# Single edits to a minibinder against dynactin subunit 5

The target is dynactin subunit 5 from Metschnikowiaceae.

Target sequence: MDDWIETGTGNRISRLAAIKGAHRISILENSTICENCTLNGDVTTASPNQPSIVLGKYTYLAANCLLDPPRAKLLPEFAVFADIKVGNYTTIGASSVVRLIQVGNRVLVGSKCILGELSVINDCCIIEDCTVVPPKSVIPPYSKVSGIPGEDYNVEQISASYRKVLEADSRIRHVLE

Starting binder sequence: GKSMAETVAEIKATLERMKKENAEITESVKKNLGGKVGKEFLKNLNKLDIVLDAMILLTDAIEEELAKAA

Structure prediction before any mutation:
């Protein structure tokens, strides 16, 4: 039995995904959440009227991803978490850990990445497989990021034409899976 | 012979024509072909439209790169 939930807005959600706090999670149309992903939406945030996790349109979360809102404040008796926002046409590769506050539109995150707490990845970026993005770092738009801080971490600029290439990649991924 | 820029432009024009034809076929199927067969055909026509859009985006990206090299 292939266990997908398909919504009226074209979203495909694996029944094997662990969606915690679904009422706190917003997903725009034509997005995919693959098997064994964990979305920790049931957290206390500064804006309880707003979703704790937002996925834009044509987002793709490959297998075994973890979306884990980062701790923003520690008050004496509880923690307050920041929201995670994932932009349109953005792909998160398999087994990646997402603790950032925002990844922009048309970003391709590879497999086995760690997106550090409270970091920001701007539009039109490529995050290579096995990359660690440091906590609180801000990645400029049109960047390719690779490696691990303290070892071979590198950020370099890529061509503006990648805006179109990254959108095309996302659109094709949703046709082919 | 044709330049790379001329070839890309011809490919883009062909893709645009295919999109228009696909849209016309889609409307004809909506009007004239019902039931399960019609629904399946519309699903495949939609997939083709998505692929054509992506291919046009790629030709636009190539044109942008060629303009930089000029």
């Amino acid at each position: 039995m292939d266990d997908w939930i398909e919504t009226g807005t074209g979203n495909r959600i694996s029944r094997l995904a662990a969606i915690k706090g679904a009422h706190r999670i917003s997903i725009l149309e034509n997005s995919t959440i693959c098997e064994n992903c964990t979305l920790n939406g049931d957290v206390t945030t500064a804006s309880p009227n707003q979703p704790s996790i937002v996925l834009g349109k044509y987002t793709y979360l490959a297998a075994n991803c973890l979306l884990d809102p980062p701790r923003a404040k520690l008050l004496p008796e509880f923690a307050v978490f920041a929201d995670i926002k994932v932009g349109n046409y953005t792909t998160i590769g398999a087994s990646s850990v997402v603790r950032l506050i925002q990844v922009g539109n048309r970003v391709l995150v590879g497999s086995k990445c760690i997106l550090g707490e409270l970091s920001v990845i701007n539009d039109c970026c490529i995050i290579e497989d096995c990359t660690v993005v440091p906590p609180k770092s801000v990645i400029p738009p049109y960047s390719k990021v690779s490696g691990i801080p303290g070892e071979d971490y590198n950020v370099e600029q890529i061509s503006a034409s990648y805006r179109k290439v990254l959108e095309a990649d996302s659109r094709i991924r949703h046709v082919l899976e | 012979g044709k330049s790379m820029a001329e070839t890309v432009a011809e490919i883009k024009a062909t893709l645009e024509r295919m999109k228009k034809e696909n849209a016309e076929i889609t409307e004809s199927v909506k009007k004239n072909l019902g039931g399960k067969v019609g629904k399946e055909f519309l699903k495949n026509l939609n997939k083709l439209d998505i692929v054509l859009d992506a291919m046009i985006l790629l030709t636009d990206a190539i044109e942008e790169e060629l303009a930089k090299a000029a």

All structures and changes in binding described here are computed predictions rather than measurements.

(1) The edit A54L enlarges an alanine in the binder's second helix that rests against target A168 and I172. The mutant ranks far worse than the starting design, which remains the baseline. The model cannot place it on the target with confidence, probably because the two surfaces lie too close here to admit a leucine.

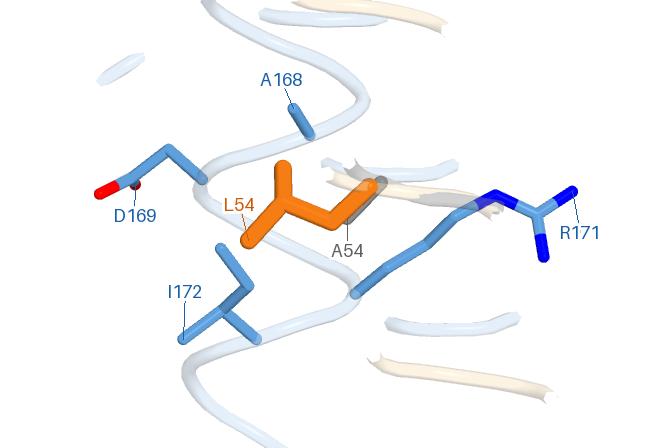
A54L laid onto the baseline pose, with the old side chain gray, the new one orange, and target A168, D169, R171 and I172 blue. Throughout, dashed lines are the polar contacts of just the one model drawn; only those that persist from model to model count as bonds in the text.

(2) M55L replaces a second-helix methionine that has no consistent contact with the target. Predicted affinity is essentially unchanged, and the edit is not kept. Leucine also stays off the interface, which may explain why swapping one hydrophobic residue for another matters little.

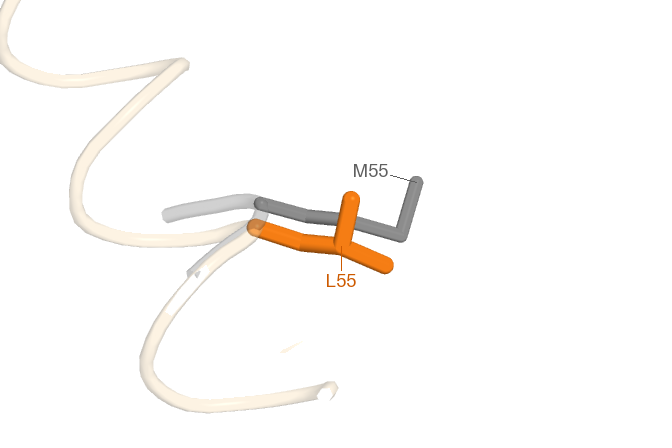
M55L, with no target residue near enough to draw.

(3) K47F puts an aromatic ring in place of a second-helix lysine that lies against target V175. This mutant comes out far behind in the prediction and has no reliable bound pose. Although valine is a hydrophobic partner, the site may suit a flexible chain with a polar tip better than a rigid ring.

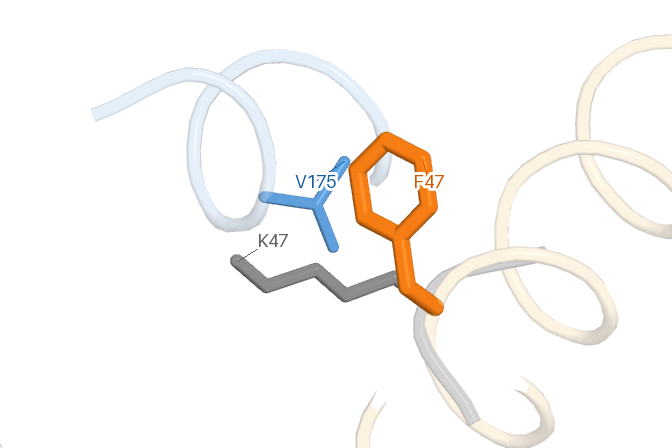
K47F, shown with target V175.

(4) D60E lengthens an acidic second-helix residue that touches target K164. The mutant ranks better and becomes the baseline. E60 still touches K164, while binder A61 no longer packs against it. The extra methylene plausibly positions the negative charge more favorably near the lysine, although no salt bridge from E60 is modelled.

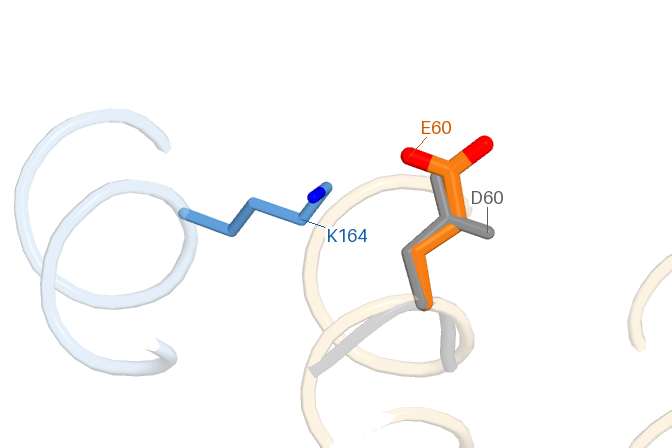
D60E, shown with target K164.

(5) L58V shortens a second-helix leucine that sits against target V165 and A168. Predicted affinity is lower, so L58 stays. Valine loses V165 and only grazes A168, suggesting that the length of leucine is needed to cover this nonpolar patch.

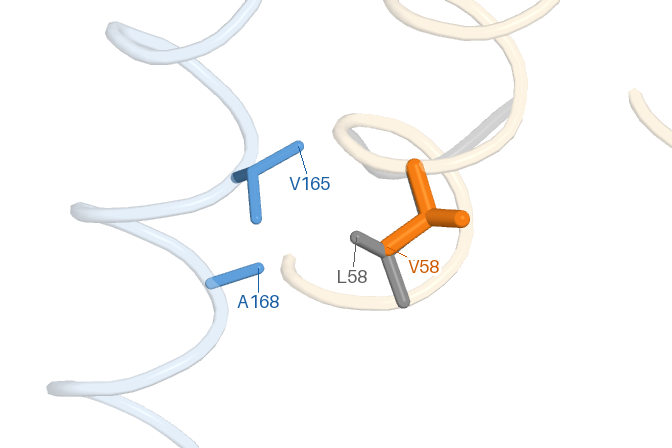
L58V, with target V165 and A168.

(6) V51A trims a second-helix valine that makes only a glancing contact with target V175. The mutant ranks level with the baseline and is set aside. Alanine brushes target I172 and V175, so the edit appears to trade one marginal interaction for another.

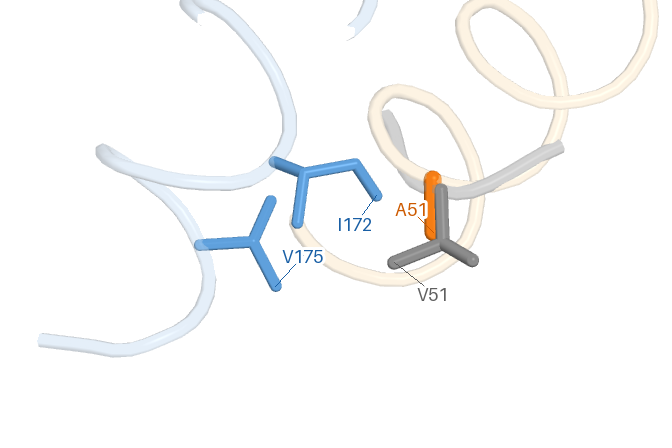
V51A, with target I172 and V175.

(7) K47Y substitutes tyrosine for the binder lysine next to target V175. By the model, the mutant is less likely to bind, and K47 is retained. Tyrosine still meets V175, so the contacts alone do not explain the decline. Together with K47F, the result suggests a cost to adding a ring here, removing the charge, or both.

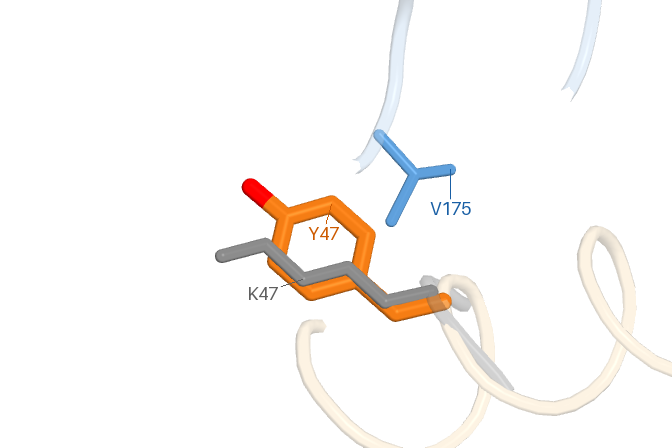
K47Y, shown with target V175.

(8) A23V enlarges an alanine in the binder's first helix that makes no lasting contact with the target. The prediction hardly moves, and the baseline stands. Valine does not engage the target either, and the binder seems to accommodate the added bulk.

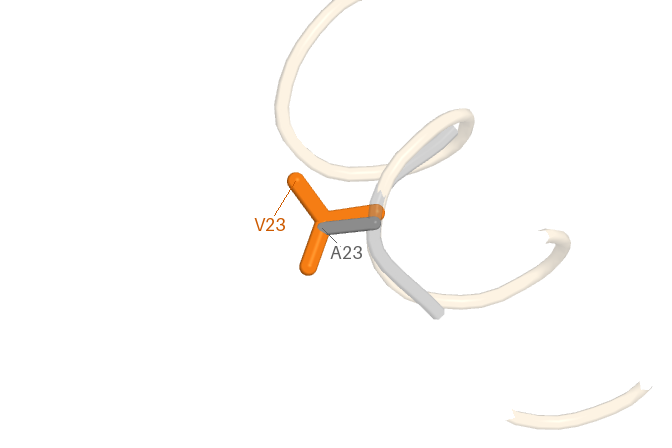
A23V, with no target residue within drawing range.

(9) K68N changes a lysine near the end of the second helix that donates a hydrogen bond to S159, in a target loop. Predicted affinity is about the same, and the edit is not carried forward. Asparagine has no stable target contact. The lost bond therefore seems to be worth little, as is common where water can replace either partner.

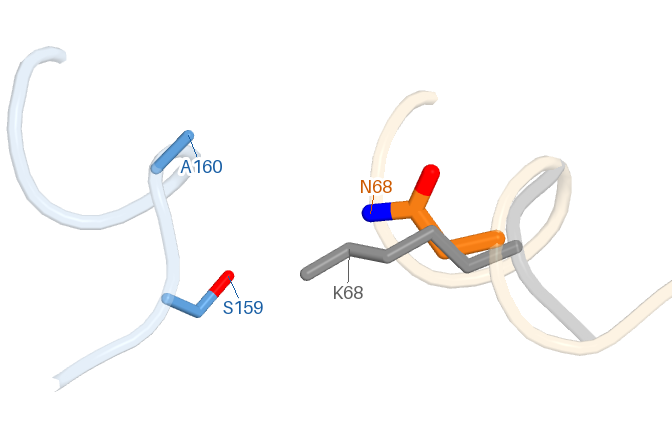
K68N, with target S159 and A160.

(10) E60Y exchanges the binder glutamate that touches target K164 for a neutral aromatic residue. The edit is predicted to diminish binding and is dropped. Tyrosine keeps the K164 contact and binder A61 regains its own, but binder I50 loses its packing against target R171. Either that loss or the removal of a negative charge beside the lysine could be responsible.

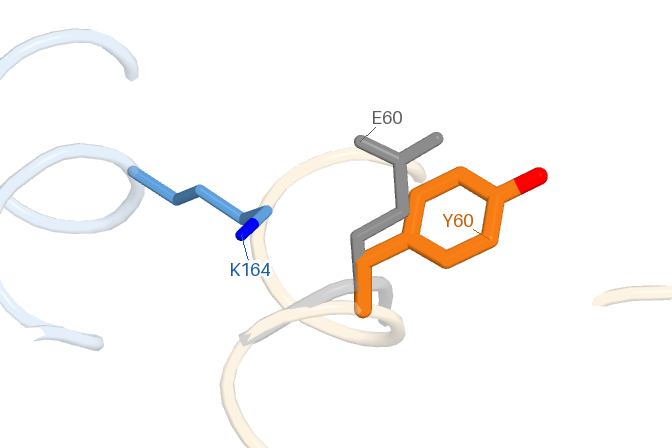
E60Y, shown with target K164.

(11) D53V replaces a second-helix aspartate that only just reaches target R171. The mutant comes out ahead in the prediction, and the baseline now carries D53V and D60E. Valine packs against R171, probably using the nonpolar stretch of the arginine side chain. A charged target residue can thus offer a packing surface as well as a charge to pair with.

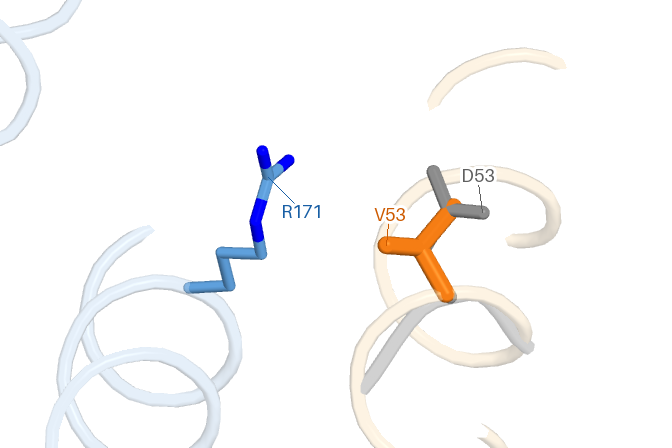
D53V, shown with target R171.

(12) E60Y is now made on the baseline containing V53, where the glutamate still lies against target K164. Predicted affinity is much lower, and E60 stays. Tyrosine again touches K164, this time with no contact gained or lost elsewhere. The missing charge is a plausible cause common to both E60Y mutants, though the contacts do not account for the larger drop here.

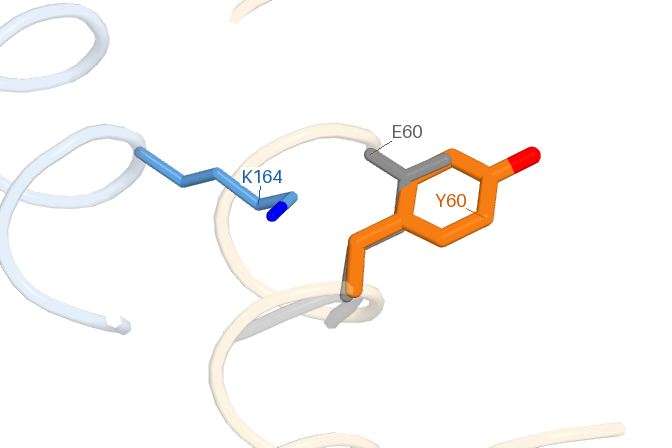
E60Y in the V53 background, with target K164.

(13) V53W places the largest aromatic side chain where the binder's valine meets target R171. The mutant ranks far worse and is discarded. No dependable pose emerges, so its contacts cannot be described. The indole ring is probably too bulky for a site that accepts a compact hydrophobic group.

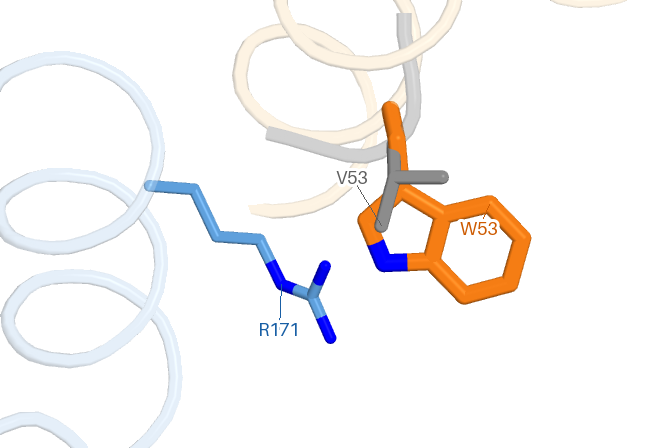
V53W, shown with target R171.

(14) A61P alters a second-helix alanine in light contact with target S161, K164 and V165. By the model, this mutant is much less likely to bind, and A61 is kept. Its placement on the target is uncertain. Proline lacks the backbone amide hydrogen used in helical hydrogen bonding, so it likely distorts the helix that carries the interface.

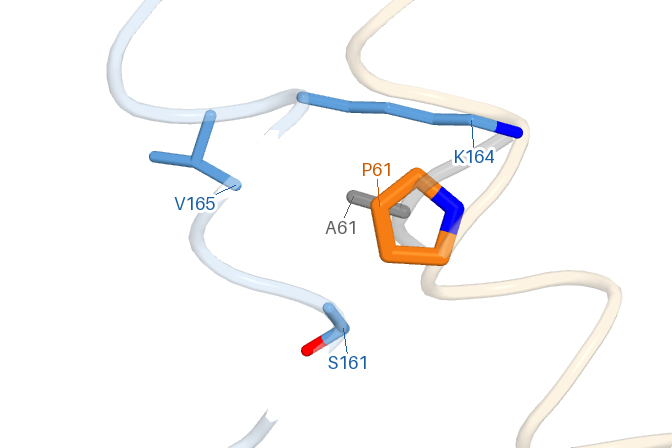
A61P, with target S161, K164 and V165.

(15) V51L extends a binder valine that, in the current baseline, rests against target V175. The edit is predicted to boost binding and joins the baseline. Leucine packs against both I172 and V175 of the target. Its longer reach appears to cover hydrophobic surface that neither valine nor alanine fully engages.

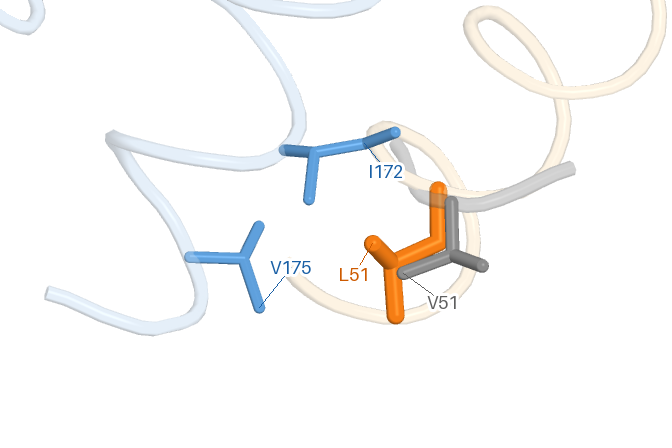
V51L, with target I172 and V175.

(16) E60L puts an aliphatic side chain in place of the binder glutamate beside target K164. The mutant comes out behind in the prediction, leaving the baseline as it is. Leucine maintains the K164 contact, and binder A61 packs against that lysine again. As with tyrosine, nonpolar contact apparently fails to make up for the lost negative charge.

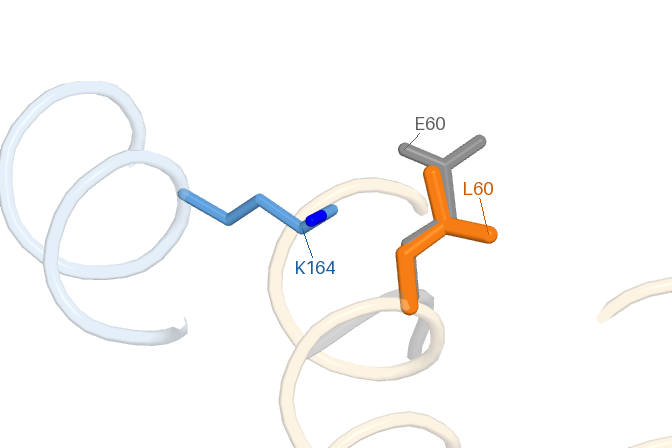
E60L, shown with target K164.

(17) L57A cuts back a second-helix leucine that spans target K164, E167 and A168. Predicted affinity is far lower, and the edit is rejected. The model finds no convincing bound arrangement. L57 likely serves as a central anchor, whose packing a single methyl group cannot replace.

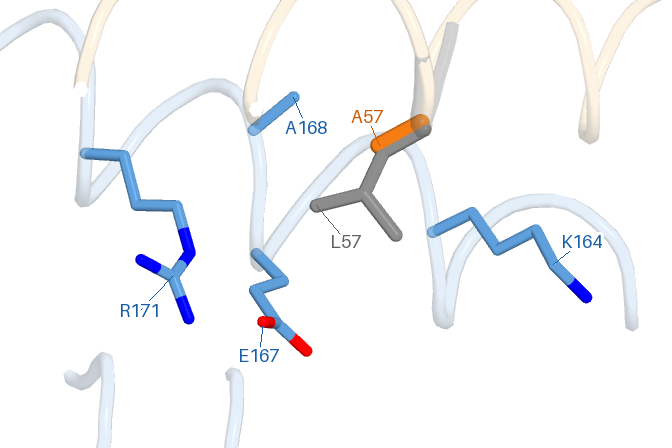
L57A laid onto the baseline pose, with target K164, E167, A168 and R171.

The best design overall combines V51L, D53V and D60E, and it ranks far better than the starting design in the prediction.

Final binder sequence: GKSMAETVAEIKATLERMKKENAEITESVKKNLGGKVGKEFLKNLNKLDILLVAMILLTEAIEEELAKAA

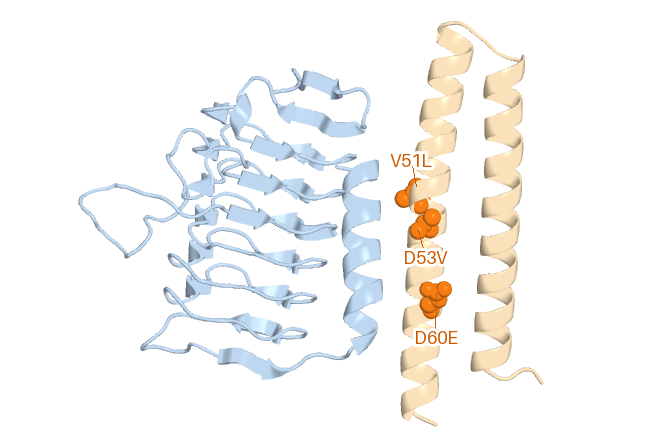
The whole final complex, with the target pale blue, the binder pale orange, and the side chains that differ from the start as orange spheres.

Against this target, the predictions favor an unbroken binder helix that lays a mostly hydrophobic face along the target's helical residues from S161 to V175. At its center, they favor leucine at binder positions 57 and 58, covering target K164, V165, E167 and A168, and a small alanine at 54, facing A168 and I172. Toward target R171, I172 and V175, they favor leucine at 51, a compact valine at 53, and lysine over an aromatic residue at 47. Binder I50 also packs there but is untested.

The other end of the modelled interface is more polar. Glutamate is the preferred residue at binder position 60, beside target K164. Binder E64 forms a salt bridge with that lysine, and binder E65 hydrogen-bonds to target S159 and S161, although no mutant tests either glutamate. The hydrogen bond from binder K68 appears dispensable, and positions 23 and 55 tolerate the conservative edits tried.

The predictions disfavor shortening binder L57 or L58, placing leucine at 54 or tryptophan at 53, putting an aromatic ring at 47, replacing E60 with a neutral hydrophobic residue, and interrupting the helix with proline at 61.